Reshaping a nanobody against an RND transporter

How does a binder grip a patch of strands and loops where greasy side chains lie among charged and polar groups? Burying hydrocarbon is rewarding, but every polar group stripped of water needs a new partner. Here a nanobody faces that problem on an RND transporter from Betaproteobacteria, possibly a single domain of it. All structures and changes in binding described here are computed predictions, not experimental observations.

Target sequence: MKKSPMTALLLAAATTLAGAQPLIDGEVRKVDAAQNKITLKHGEIAHLDMPPMSMVFQVKDPALLAKVKAGDKVRFSVDRIDGVYTVTAIELAK

Starting nanobody: EVQLVESGGGLVQPGGSLRLSCAASRFTFGFPYMYWVRQAPGKGLEWVSEIDEDGSSTKYPDSVKGRFTISRDNAKNTLYLQMNSLRPEDTAVYYCAAGAEERRGGRYYPNYYRGQGTLVTVSS

A model of the two together, with the target as the first chain:
């Protein structure tokens, strides 16, 4: 198993912090407030098995989009909610 | 449903070449960015190449720059990776990947697609 020891540790952490997700480094490429979406160039998202790439995400709370603009370096959390890749928190990296 | 299927992997000697293909069986909307990523035994996923929607921008990490070339044929819904001057450290399962929007009930939702991979082994 290529990730077996780390998977076991993550399960232990998940039981202590239900719903907690690691913050991922990223850069905002586009904000689409009308459709409540954001495009992020992001680092690896291991819990979703996503490599570093650029992707469009749904945003859980539209207020999160007010905090960022294209070009911003950010840290964010993301999960699949009802089968949709959704940003659940975002903050400026600085 | 969108499905990505990689092919073209195999056993090759160091210094050899391979061309990987990734066929998309159905597209509901264009993919603005497509990627090749790889996973060597016991390692995490490594980004290998990126191409934009029309192929005008391509990017590579230093580990493959000058040896690998990504291209796409949007009319055939196919992504390619030409791999030259292969080295043993290029041994990995190679995946194509895309972030795109999936249509559900008249709305578009972000989704992530990755194929099952094709194995490349570089060994003398």
């Amino acid at each position: 198993m290529k990730k077996s020891p780390m998977t076991a540790l993550l399960l232990a952490a998940a039981t202590t912090l239900a719903g907690a997700q690691p913050l991922i480094d990223g850069e905002v490429r586009k904000v689409d407030a009308a459709q409540n979406k954001i495009t992020l160039k992001h680092g690896e998202i291991a819990h979703l098995d996503m490599p570093p790439m650029s992707m469009v995400f749904q945003v859980k709370d539209p207020a999160l989009l007010a905090k960022v603009k294209a070009g911003d370096k950010v840290r964010f959390s993301v999960d699949r909610i009802d089968g949709v890749y959704t940003v659940t928190a975002i903050e400026l990296a600085k | 449903e969108v499905q990505l299927v990689e092919s073209g992997g195999g056993l090759v000697q160091p210094g050899g070449s391979l061309r990987l293909s990734c066929a998309a069986s159905r597209f509901t909307f264009g993919f603005p960015y497509m990627y090749w990523v790889r996973q060597a035994p016991g390692k995490g996923l490594e980004w290998v190449s990126e191409i934009d929607e029309d192929g005008s921008s391509t990017k590579y990490p230093d580990s493959v720059k000058g040896r690998f070339t990504i291209s796409r044929d949007n009319a055939k819904n196919t992504l390619y990776l030409q791999m030259n001057s292969l080295r043993p450290e290029d041994t990995a399962v190679y995946y194509c990947a895309a972030g795109a929007e999936e249509r559900r009930g008249g709305r578009y939702y972000p989704n992530y697609y990755r194929g099952q991979g094709t194995l490349v082994t570089v060994s003398s």

Numbering runs sequentially along each chain, not by an antibody scheme, and CDR1 to CDR3 are the nanobody's variable loops. Each round makes substitutions in the working design, the best so far, and is compared with it.

What happens with Y33L and Y35F in CDR1? The starting nanobody cannot be placed reliably on the target, so neither tyrosine has known contacts. Predicted binding is about the same. Placement stays uncertain without their hydroxyls, and the start remains the working design.

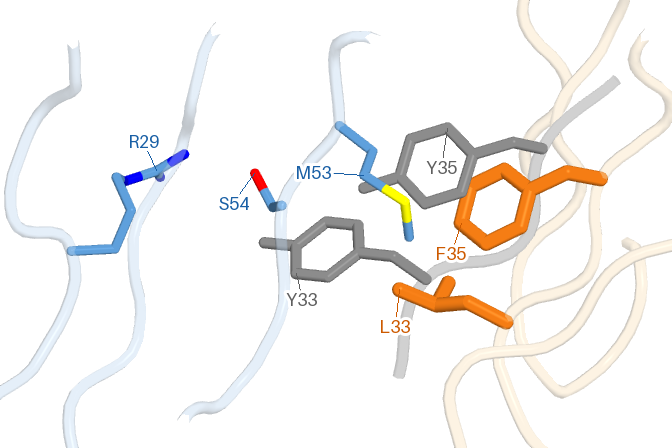
Y33L and Y35F near target R29, M53 and S54, with old side chains gray, new ones orange and target residues blue. In every panel, a dashed line is a polar contact in that particular model; the text goes by what most predictions agree on, which may be fewer bonds.

How do N111Y and Y112I fare in CDR3, where the old contacts are equally unknown? The pair is computed to be unfavorable and is dropped. No trustworthy complex emerges to explain why.

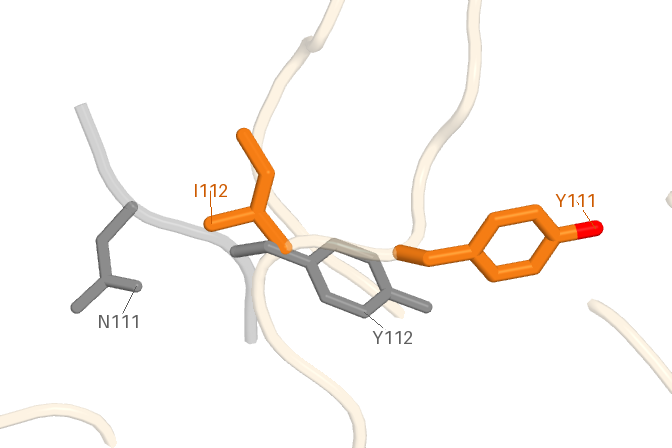
N111Y and Y112I, with the old binder laid onto the new pose and no target residue close enough to draw.

What about G99N and Y112F, also at CDR3 positions with no assignable partners? This variant is predicted to bind far more tightly and becomes the working design. It settles into a defined pose, with binder N99 lying against target M55 and V56 and hydrogen bonding to the V56 backbone. Binder F112 nestles among target M50, M53, M55 and Y85. The amide plausibly satisfies an exposed strand backbone, while a ring without a hydroxyl suits the greasy methionines, but neither substitution can take the credit alone.

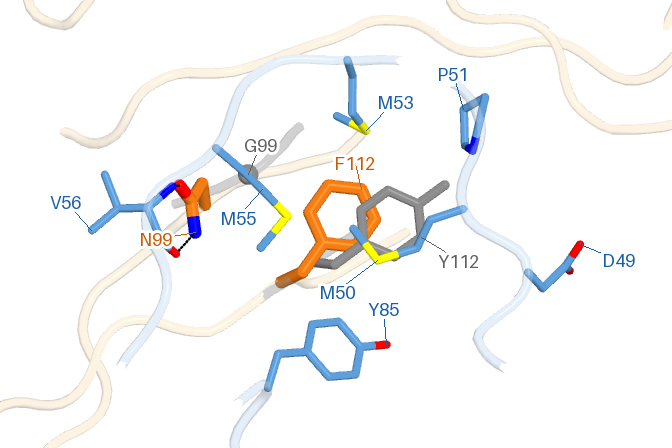
G99N and Y112F with target D49, M50, P51, M53, M55, V56 and Y85.

In CDR1, Y35 now rests against target M53 and hydrogen bonds to the target S54 backbone, so what does Y35S do? The variant is predicted to bind more weakly and is set aside. Serine only grazes those residues, probably because its hydroxyl lacks tyrosine's reach. The pose shifts as well: binder Y33 meets target T39 and binder V37 and L45 meet target P52, while binder W47 leaves target P51 and binder Y109 and P110 leave target Q58.

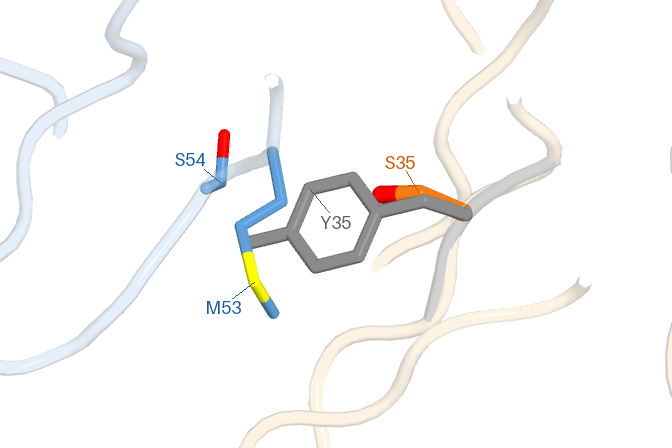
Y35S beside target M53 and S54, with the old binder laid onto the new pose.

What follows from Y109H and N111D in CDR3? Y109 touches target Q58 and V84, and N111 hydrogen bonds to the target backbone at G83 and Y85. The round is computed to be strongly unfavorable, and the nanobody loses its defined placement. Aspartate cannot donate a side-chain hydrogen bond as asparagine does, which may matter, though histidine could contribute too.

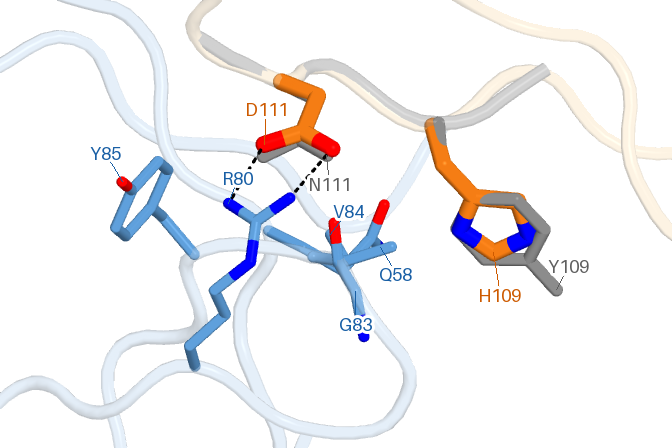
Y109H and N111D with target Q58, R80, G83, V84 and Y85.

What if Y35M replaces the tyrosine beside target M53 and S54, while E50L replaces a CDR2 glutamate that just brushes target S54? Predicted binding is far weaker, with no dependable pose. Methionine lacks both ring and hydroxyl, a possible cost that cannot be separated from that of the new leucine.

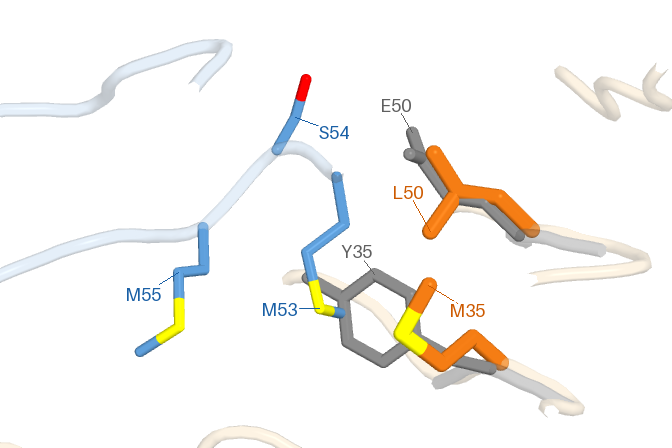
Y35M and E50L near target M53, S54 and M55, with the variant laid onto the earlier design's pose.

How does CDR3 respond to N99Y and P110R? N99 holds target M55 and V56, and P110 sits against target K37, V56, F57 and Q58. The combination is computed to be highly unfavorable, leaving the placement uncertain. Larger side chains may crowd the target strand, and losing proline may loosen the loop.

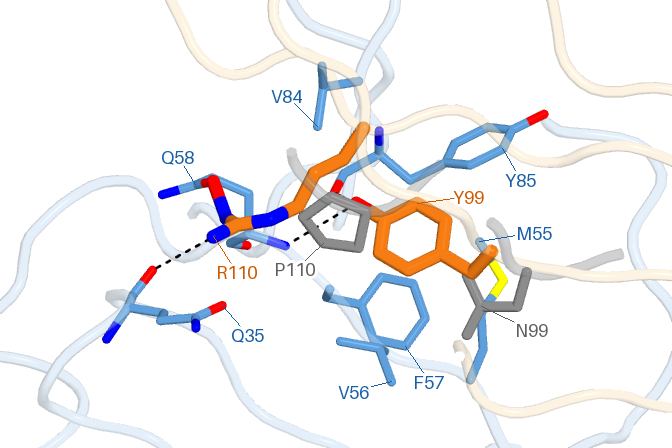
N99Y and P110R with target Q35, M55 to Q58, V84 and Y85.

What comes of R104H and N111W, also in CDR3? Both old residues hydrogen bond to the target backbone, R104 at D82 and N111 at G83 and Y85. The variant is predicted to bind far more weakly. H104 finds no lasting partner, W111 leans on target G83 and V84 without hydrogen bonding, and binder P110 gains contact with V84. The added packing apparently fails to repay the lost bonds.

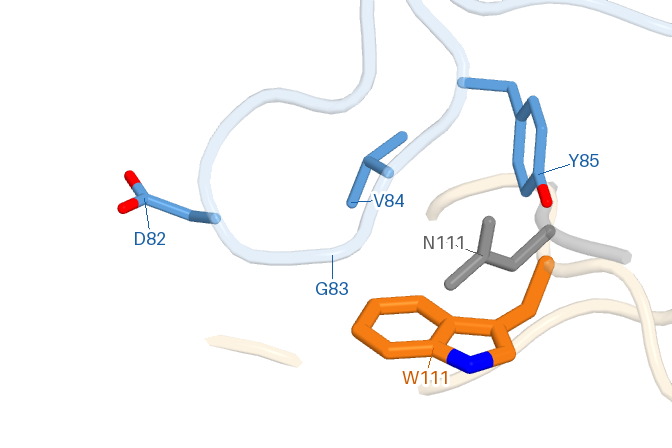
N111W with target D82, G83, V84 and Y85.

Y35 meets target M53 and S54, and E101 in CDR3 forms a salt bridge with target K37, so what is the effect of Y35W with E101G? It is computed to be very unfavorable, and the pose becomes unreliable. Glycine cannot pair with lysine's charge, and tryptophan may not fit where tyrosine did; either could be responsible.

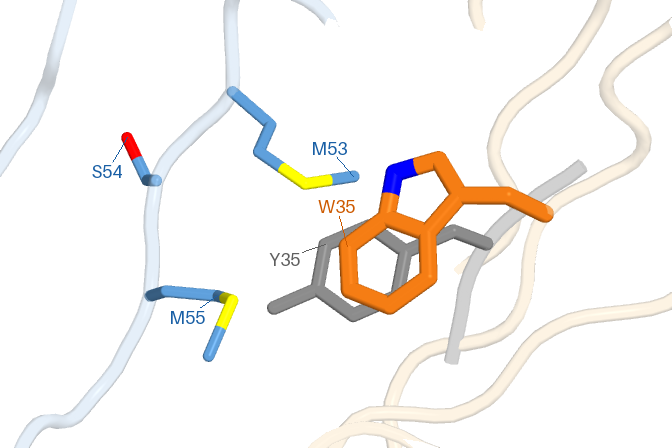
Y35W with target M53, S54 and M55.

What do Y35K and E101D make of those same contacts? Predicted binding is again far weaker. Yet K35 retains the contact with target M53 and the bond to the S54 backbone, and D101 still pairs with target K37. Binder N111 does lose its bond to target G83, but the contacts hardly explain so large a drop.

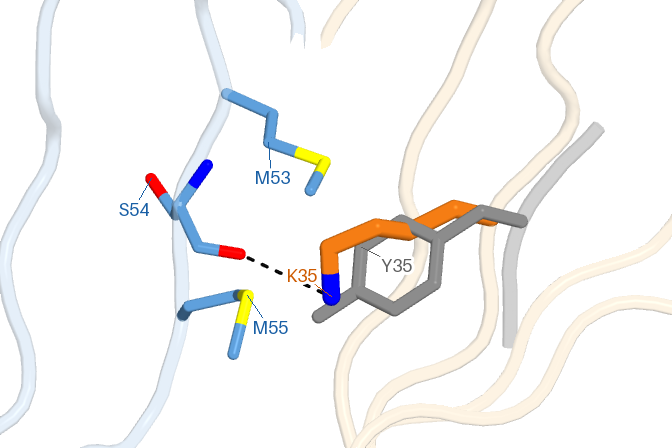
Y35K with target M53, S54 and M55.

What happens when Y109A alone removes the ring touching target Q58 and V84? Predicted binding is essentially unchanged, and the working design stays as it is. A109 loses Q58 but still reaches V84, which binder R104 now touches too. The aromatic ring therefore seems dispensable.

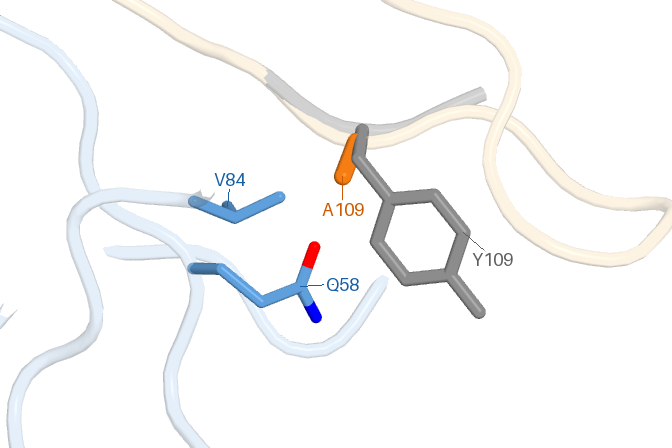
Y109A with target Q58 and V84.

What of N99Y with N111W, replacing the asparagines bonded to the target backbone at V56 and at G83 and Y85, respectively? This round is computed to be strongly unfavorable, and no reliable complex forms. Bulky rings may fit poorly so near the backbone, although neither substitution is tested alone.

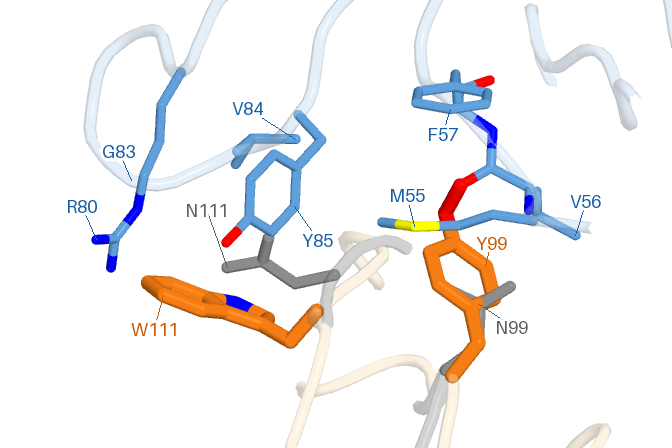
N99Y and N111W with target M55 to F57, R80 and G83 to Y85.

How do N99Q and N111T fare in place of the same backbone-bonding asparagines? The variant is predicted to bind far more weakly. Q99 preserves the contacts with target M55 and V56, hydrogen bond included, but T111 has no stable partner. Binder P110 leaves target Q58, while binder E50 gains a hydrogen bond to target S54. Glutamine's extra length might displace the loop, or the lost bonds at 111 might dominate.

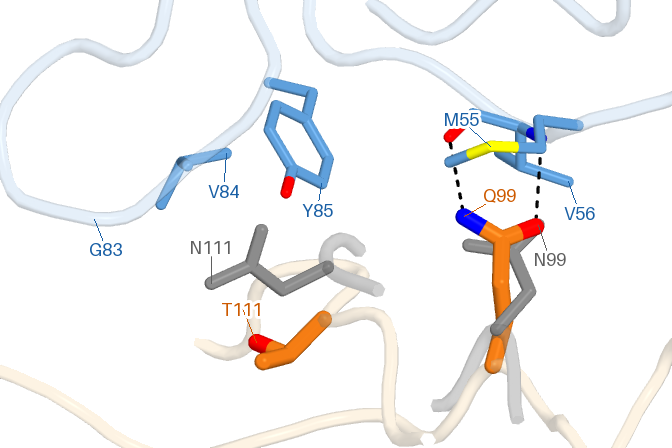
N99Q and N111T with target M55, V56, G83, V84 and Y85.

In CDR3, E102 makes no persistent contact and Y109 touches target Q58 and V84, so what do E102L and Y109L bring? The pair is computed to be favorable, and both enter the working design. L109 rests on target V84, L102 skims it, and binder N111 now touches it as well. Gathering hydrocarbon around this valine may help, as may removing an unpaired charge.

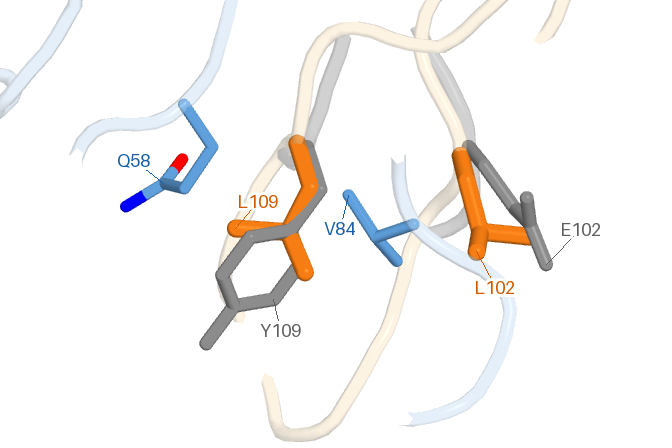
E102L and Y109L with target Q58 and V84.

What do L109H and N111Y do to this design? Both old residues touch target V84, and N111 still bonds to the G83 and Y85 backbone. The variant is predicted to bind more weakly and is not kept. H109 hydrogen bonds to target Q58 and touches V84, Y111 lies against target G83 and V84, and binder P110 also reaches V84. The backbone bonds from 111 are gone, which may outweigh these gains.

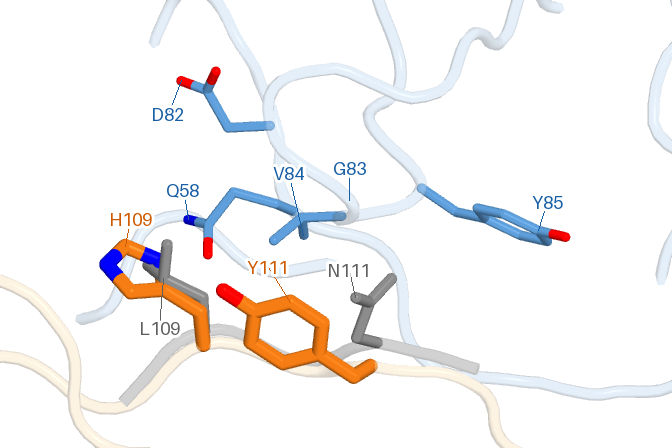
L109H and N111Y with target Q58 and D82 to Y85.

And how does N111T fare alone, replacing the asparagine that touches target V84 and bonds to G83 and Y85? It is computed to be favorable and joins the working design. T111 keeps a hydrogen bond to the G83 backbone, and its neighbors readjust. The binder P110 backbone now bonds to that of target Y85, binder L102 meets target G83, and the binder Y108 backbone bonds to target K37, which P110 leaves. A compact polar residue seems to let the loop settle differently. Threonine's earlier appearance came with N99Q and without the leucines, so its effect may depend on context.

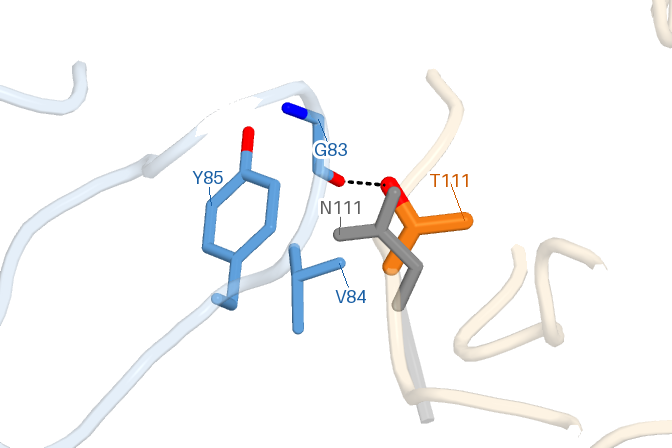
N111T with target G83, V84 and Y85.

The best design overall carries G99N, E102L, Y109L, N111T and Y112F. It is predicted to bind far more tightly than the start, through a confidently modelled interface.

Final nanobody: EVQLVESGGGLVQPGGSLRLSCAASRFTFGFPYMYWVRQAPGKGLEWVSEIDEDGSSTKYPDSVKGRFTISRDNAKNTLYLQMNSLRPEDTAVYYCAANAELRRGGRYLPTFYRGQGTLVTVSS

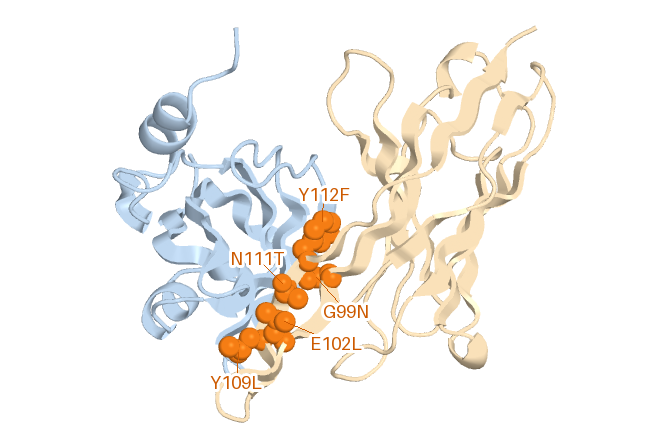
The whole final complex, with the target pale blue, the binder pale orange and side chains that differ from the start as orange spheres.

The predictions favor a CDR3 that hydrogen bonds to the target backbone and covers the greasy side chains nearby. That means asparagine at binder 99 facing target V56, phenylalanine at 112 among the target's methionines, proline at 110 against target V56 to Q58, and a small hydrogen bond donor at 111, preferably threonine in this setting. Leucines at 102 and 109 are favored as a pair near target G83 and V84, and 109 needs no ring. Binder E101 and R104 complement the charges of target K37 and D82, while in CDR1 no tested replacement improves on Y35 beside target M53 and S54.

The predictions disfavor shrinking Y35 to serine. They also warn against larger residues at 99, aromatics or aspartate at 111, histidine at 109, and the tested replacements of E101, R104 and P110, although these warnings rest on paired substitutions.